# Designing a minibinder against a DUF4315 family protein

A lone tyrosine is the only aromatic residue in this binding site on a DUF4315 family protein. Around it lies a helical surface that mixes small and aliphatic residues with many acidic ones.

Target sequence: MDKLKKFELMEKIVRELDDLKRSQQAVLEKIGKIEVDNIELGDSRLEKILPDIYQRTAENSDAITELLGTFSETTEDFGNKNNVDQLRQQQEMDGNRNG

Starting minibinder, 70 residues: MSRAERERQIRILKRRYAINAAVPEEKLAEARREARARGMSERDRRDIEKLRRAFQAYLRRLAEEIAALQ

Modelled complex:
Amino acid sequence: MDKLKKFELMEKIVRELDDLKRSQQAVLEKIGKIEVDNIELGDSRLEKILPDIYQRTAENSDAITELLGTFSETTEDFGNKNNVDQLRQQQEMDGNRNG
Amino acid sequence: MSRAERERQIRILKRRYAINAAVPEEKLAEARREARARGMSERDRRDIEKLRRAFQAYLRRLAEEIAALQ
Repeated sequence: MDKLKKFELMEKIVRELDDLKRSQQAVLEKIGKIEVDNIELGDSRLEKILPDIYQRTAENSDAITELLGTFSETTEDFGNKNNVDQLRQQQEMDGNRNG
Repeated sequence: MSRAERERQIRILKRRYAINAAVPEEKLAEARREARARGMSERDRRDIEKLRRAFQAYLRRLAEEIAALQ
């Protein structure tokens, strides 16, 4: 795989992991809304089960956050080691388009 | 429970507290707006105060869980 193409794929995956992290936060917020709504309702199943679902989701969020951090570092190191900024500039100069 | 696991649980509970603390303000504001549209009866005021107290008791329980782990 071309070095620049590989780097661009790594950058895409970093963005996808960030989006996944944001999705996990949204799930936690939805659970919180249901838990607060249940303060009024008092359903015992919701009161018992939702904290367990929150716990598992928070653990997944933590794992995704750690993965995002380490993979972002790997992506940055790859980009630096392979001078991808220079490769990108060269590719843009070699393009057939005006602009 | 190990120190690392206790610290993880404290972090998870603090995040849960922050998320769940934000929701009551919106719900109370909505309840007040709806009650004002109806004329804010004495029953409306009592119902809103009961709700506010229930939210505070819930958040206090979460804070106590956090304190118990520290």

All structures and outcomes here come from computational predictions assessed at the interface, not from measurements. Each mutant is built from, and compared with, the best design so far, called the incumbent.

## Mutant 1

Problem: What happens on changing Asn20 to Ile in the binder's first helix?

Solution: The mutant ranks better and becomes the incumbent. Asn20 hydrogen-bonds to target Glu35 and rests against Gly32 and Val36. Isoleucine instead packs against Glu35 and Val36, while binder Tyr58 picks up a hydrogen bond to Glu35. The gain may come from covering this glutamate while it still has polar partners.

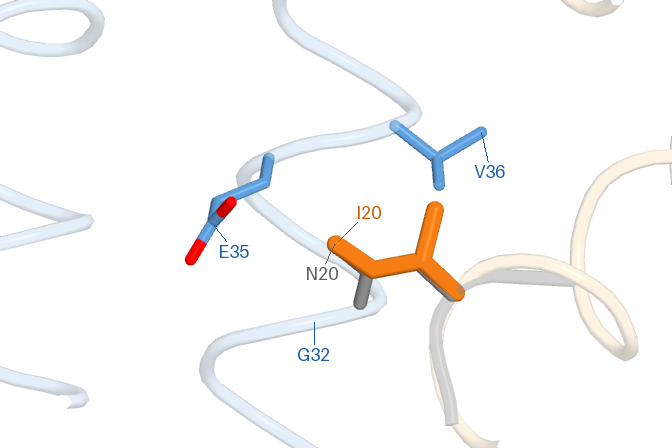
Asn20 to Ile, with the old side chain gray, the new one orange, and target Gly32, Glu35 and Val36 blue. In every panel, a dashed line is a polar contact in that particular model; the text goes by what most predictions agree on, which may be fewer bonds.

## Mutant 2

Problem: How does Tyr58 to Asp, in the binder's second helix, fare?

Solution: It comes out far behind in the prediction. Aspartate still touches target Ile39 but loses the hydrogen bond to Glu35. A negative charge beside this acidic surface is a likely liability.

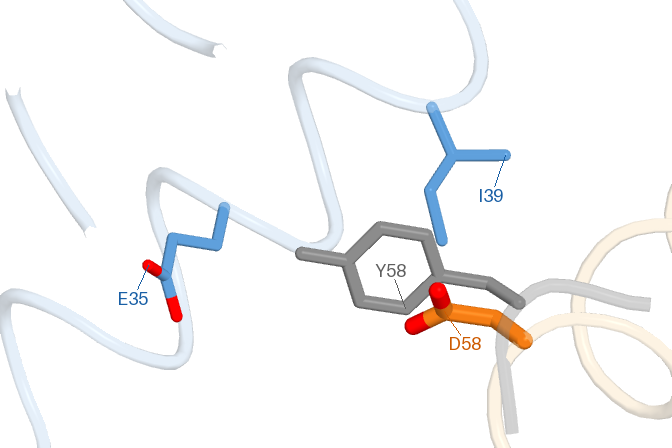
Tyr58 to Asp, with target Glu35 and Ile39.

## Mutant 3

Problem: What follows from combining Arg15 to Met, Arg16 to Ala and Tyr58 to Phe?

Solution: The design ranks far worse, with no reliable pose. The substitutions remove the groups through which binder Arg15 hydrogen-bonds to target Gln25 and Ser61, and through which binder Arg16 and Tyr58 engage target Glu35. That polar loss is a plausible cause, though no single substitution can be blamed.

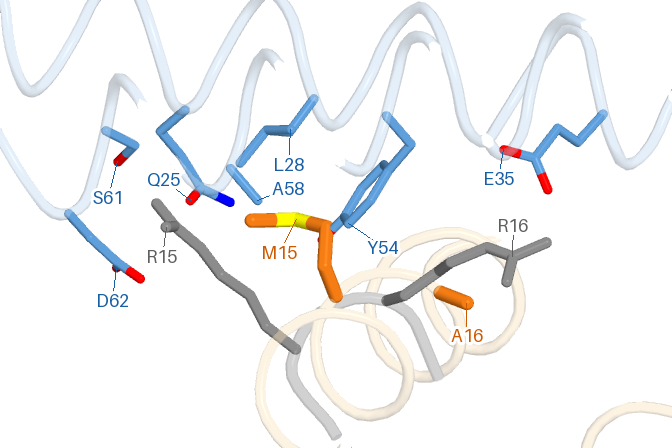
Arg15 to Met and Arg16 to Ala, laid onto the incumbent's pose near target Gln25, Glu35, Tyr54 and Ser61.

## Mutant 4

Problem: Where do Arg15 to His, Arg16 to His and, in the second helix, Phe55 to Met leave the binder?

Solution: It is predicted to bind more weakly. His15 hydrogen-bonds to target Gln25 and Tyr54 but misses Ser61 and Leu28. His16 replaces the salt bridge to target Glu35 with a hydrogen bond, and Met55 touches target Val36 but no longer Ile39. Lost charge and reduced packing may both contribute.

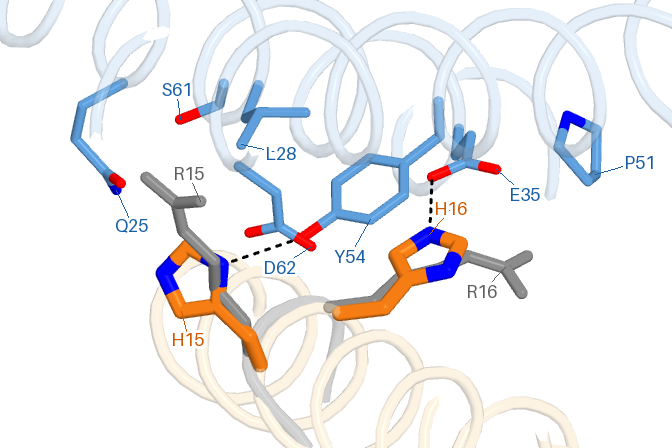
Arg15 to His and Arg16 to His, with target Gln25, Glu35, Tyr54 and Ser61.

## Mutant 5

Problem: What is the joint effect of Ile12 to Trp and Arg16 to His in the first helix, and Phe55 to Val in the second?

Solution: The mutant falls far behind in the prediction and cannot be placed with confidence. In the incumbent, Ile12 fits against target Tyr54, Gln55 and Ala58. Tryptophan might crowd that spot, while the other substitutions give up a charge and an aromatic ring.

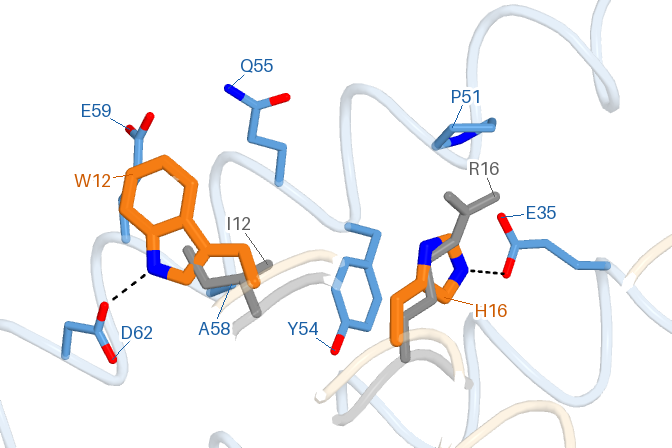
Ile12 to Trp and Arg16 to His, with target Glu35, Tyr54, Gln55 and Ala58.

## Mutant 6

Problem: How does the first helix take Gln9 to Leu, Ile20 to Tyr and Lys27 to His?

Solution: This combination ranks far worse, and its pose is uncertain. Leucine cannot reproduce Gln9's hydrogen bond to target Gln55, and mostly neutral histidine is unlikely to keep Lys27's salt bridges to target Asp37 and Glu40. Tyrosine may also be too large beside target Val36, but these effects cannot be separated.

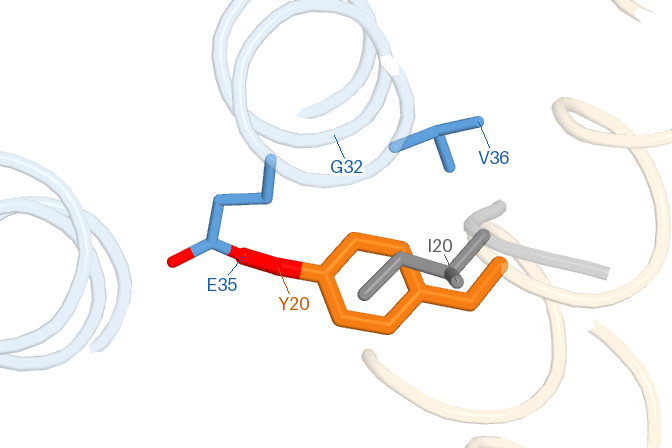
Ile20 to Tyr, with target Gly32, Glu35 and Val36.

## Mutant 7

Problem: What does Ile20 to His do on its own?

Solution: The modelled interaction gets stronger, and His20 is carried forward. Like isoleucine, histidine lies against target Glu35 and Val36, but it also hydrogen-bonds to Glu35. Doing both probably explains the gain, which comes even as binder Arg15 trades its hydrogen bonds to target Gln25 and Ser61 for contact with Tyr54.

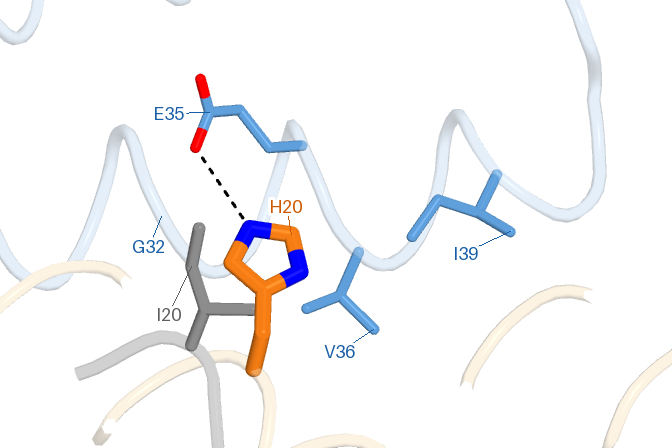
Ile20 to His, with target Gly32, Glu35, Val36 and Ile39.

## Mutant 8

Problem: Further along the first helix, what comes of Pro24 to Tyr?

Solution: Predicted binding is much weaker. Proline sits against target Val36, whereas tyrosine only grazes it, and binder Ile12 and Ile19 lose contact with target Tyr54 and Gly32, respectively. The large ring may disturb how the helix settles.

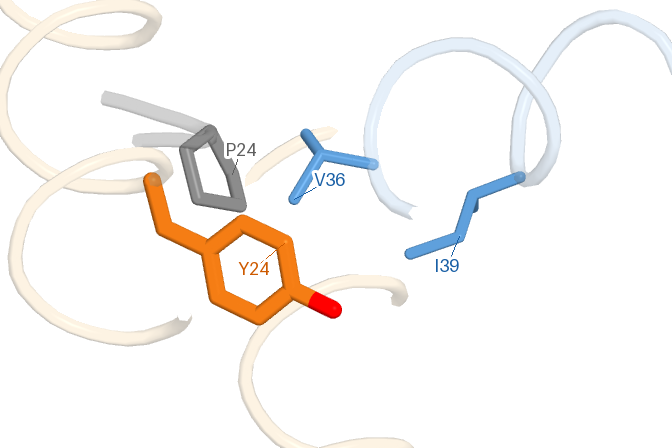
Pro24 to Tyr, with target Val36 and Ile39.

## Mutant 9

Problem: How do Arg11 to Ser, Arg15 to Tyr and Lys27 to Pro, all in the first helix, fare together?

Solution: They rank far worse, and no trustworthy pose emerges. The incumbent's salt bridges from Arg11 to target Asp62 and from Lys27 to target Asp37 and Glu40 become impossible. Proline may also distort the helix, though each substitution's share is unknown.

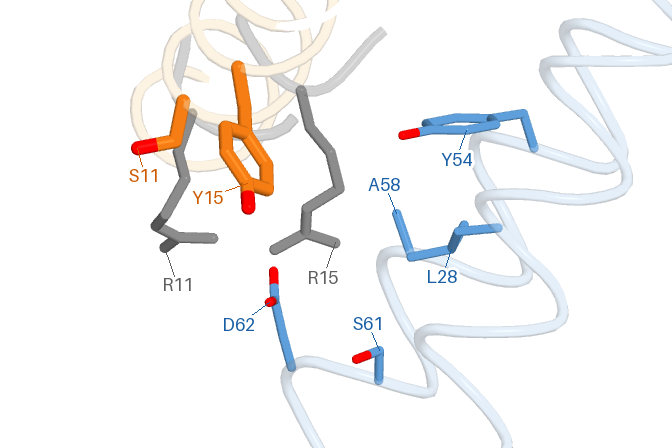
Arg15 to Tyr and Arg11 to Ser, laid onto the incumbent's pose near target Leu28, Tyr54 and Asp62.

## Mutant 10

Problem: What results from Pro24 to Thr?

Solution: The ranking is about the same, so the incumbent stays. Threonine rests on target Val36 as proline does, suggesting that another compact side chain can serve here.

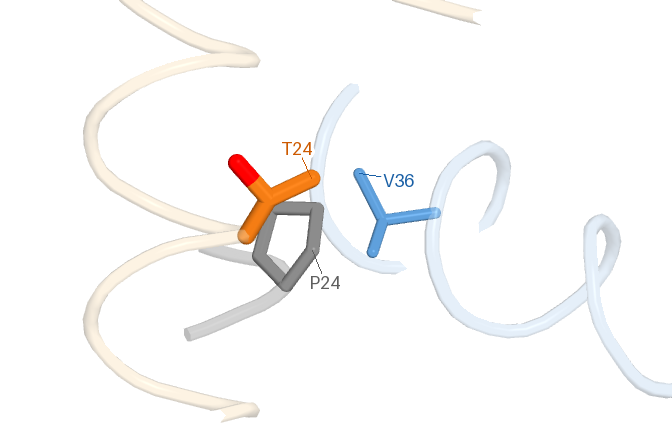
Pro24 to Thr, with target Val36.

## Mutant 11

Problem: How does the binder respond to Ala31 to Leu, late in its first helix?

Solution: The prediction is essentially level, and leucine is not kept. Neither side chain holds a steady contact with the target. Binder Leu51 gains contact with target Ile39, without evident benefit.

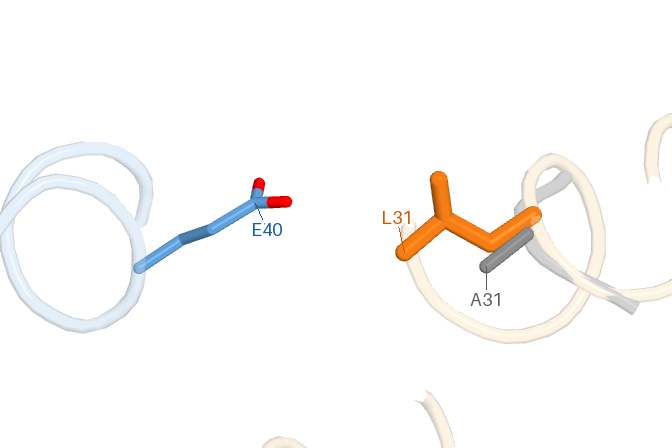
Ala31 to Leu, with target Glu40.

## Mutant 12

Problem: What does Ile19 to Thr do in the middle of the first helix?

Solution: The modelled interaction gets much weaker. Both residues touch target Gly32, so their direct contacts do not explain the drop. Smaller, more polar threonine may be a poorer cover for the nonpolar patch near target Leu28 and Tyr54.

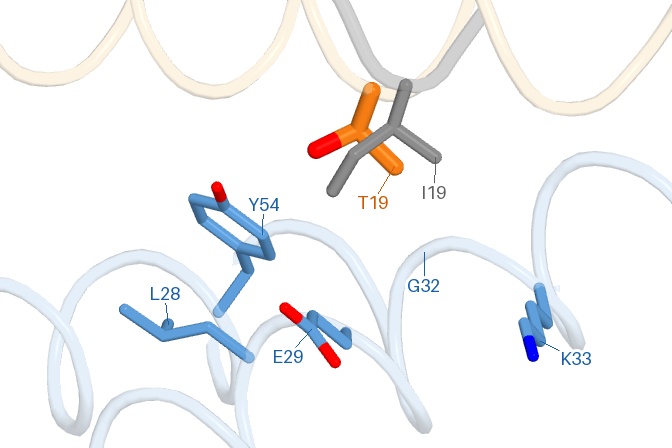
Ile19 to Thr, with target Leu28, Gly32 and Tyr54.

## Mutant 13

Problem: In the second helix, what is the effect of Leu51 to Val?

Solution: Mutant and incumbent rank about equally, and Leu51 remains. Valine preserves the contact with target Glu40, so leucine's extra length seems unnecessary.

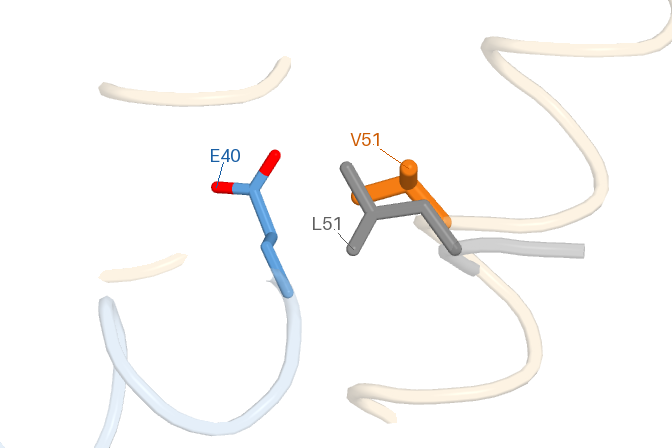
Leu51 to Val, with target Glu40.

## Mutant 14

Problem: What happens when Ala4 to Arg, near the binder's N-terminus, joins Pro24 to Thr and Tyr58 to Asn?

Solution: The mutant comes out ahead in the prediction, and all three substitutions are carried forward. Where Ala4 has no steady contact, Arg4 forms a salt bridge to target Glu66. Thr24 only brushes target Val36, and Asn58 keeps the contact with target Ile39 without aspartate's charge. Binder Arg15 regains its hydrogen bonds to target Gln25 and Ser61, while binder Arg11 loses its bridge to target Asp62. The new charge pair is a plausible contributor, but no mutant isolates it.

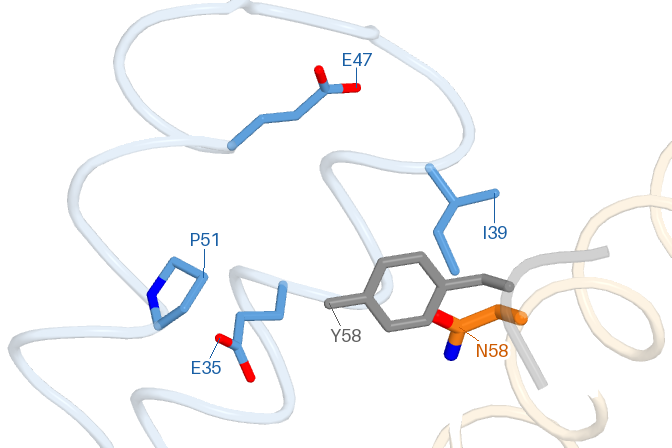
Tyr58 to Asn, with target Glu35, Ile39, Glu47 and Pro51.

## Mutant 15

Problem: How does Arg11 to Phe compare with this incumbent?

Solution: Predicted binding hardly changes, and the substitution is dropped. Arg11 now makes only glancing contact with target Asp62, as does phenylalanine, so there is apparently little to lose.

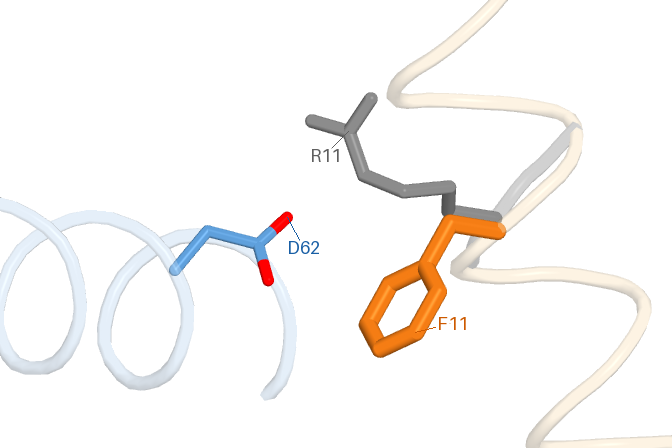
Arg11 to Phe, with target Asp62.

## Mutant 16

Problem: What follows from Arg15 to Ser alone?

Solution: The two designs rank roughly level, so Arg15 stays. Serine gives up target Gln25, Ser61 and Leu28 but hydrogen-bonds to Tyr54. Binder Arg11 recovers its bridge to target Asp62 as binder Arg4 loses target Glu66. These exchanges may cancel out.

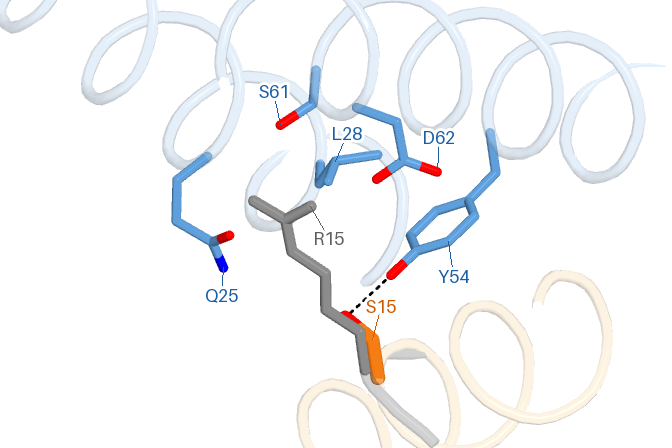
Arg15 to Ser, with target Gln25, Leu28, Tyr54 and Ser61.

## Mutant 17

Problem: Where does Leu51 to Ala place the design?

Solution: It is about even in the prediction, and the incumbent stands. Alanine scarcely reaches target Glu40, which suggests that leucine's contact there contributes little.

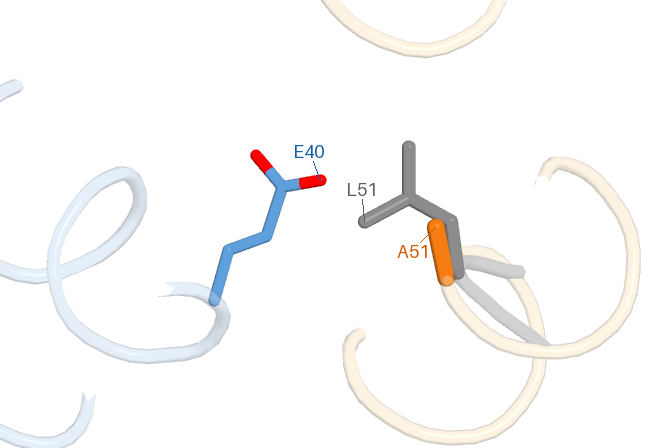
Leu51 to Ala, with target Glu40.

## Mutant 18

Problem: What do Arg11 to Glu, Ile19 to Phe and Lys27 to Arg do together?

Solution: The mutant is predicted to bind more weakly. Phe19 touches target Glu29, Gly32 and Lys33 but loses isoleucine's contacts with Leu28 and Tyr54. Binder Glu11 finds no steady partner, while Arg27 keeps the bridges to target Asp37 and Glu40 but leaves Val36. Polar links to target Glu66, Gln55 and Gln25 also disappear. Displaced packing and added negative charge are both possible causes.

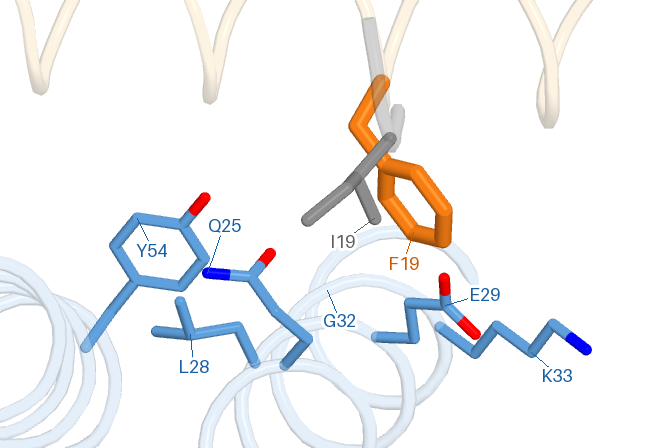
Ile19 to Phe, with target Leu28, Glu29, Gly32, Lys33 and Tyr54.

## The final design

Mutant 14 is the overall best. It differs from the start by Ala4 to Arg, Asn20 to His, Pro24 to Thr and Tyr58 to Asn, ranks far better than the start, and has a confidently predicted interface.

Final sequence: MSRRERERQIRILKRRYAIHAAVTEEKLAEARREARARGMSERDRRDIEKLRRAFQANLRRLAEEIAALQ

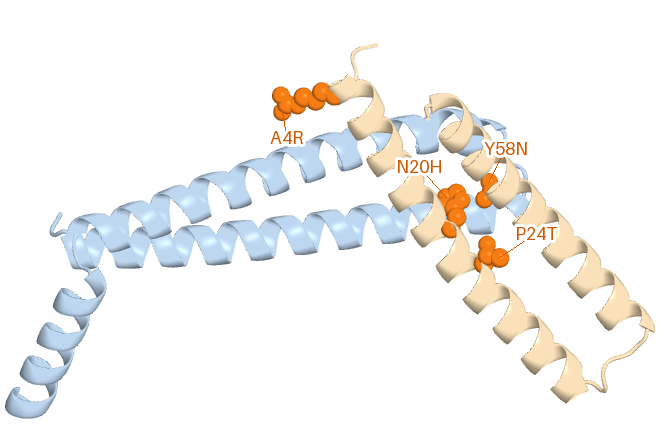
The final complex, with the target pale blue, the binder pale orange, and side chains that differ from the start as orange spheres.

## What this target wants from a binder

The predictions favor a first helix with medium-sized nonpolar side chains at its center: Ile12 against target Tyr54 and Ala58, Ile19 over target Leu28, Gly32 and Tyr54, and Val23 on target Val36. Phe55, from the second helix, covers target Val36 and Ile39. Binder position 20 does best with histidine, which both packs against target Glu35 and hydrogen-bonds to it.

Around this center, the favored design pairs positive charges with the target's acids: binder Arg16 with Glu35, Lys27 with Asp37 and Glu40, Arg8 with Glu59, and Arg4 with Glu66. Every mutant that replaces Arg16 or Lys27 ranks worse, although always alongside other substitutions. Binder positions 11, 15, 31 and 51 tolerate the single substitutions tried.

The predictions favor proline or threonine at binder position 24 and a neutral residue at 58. They argue against bulky tyrosine at 24, polar threonine at 19 and acidic aspartate at 58.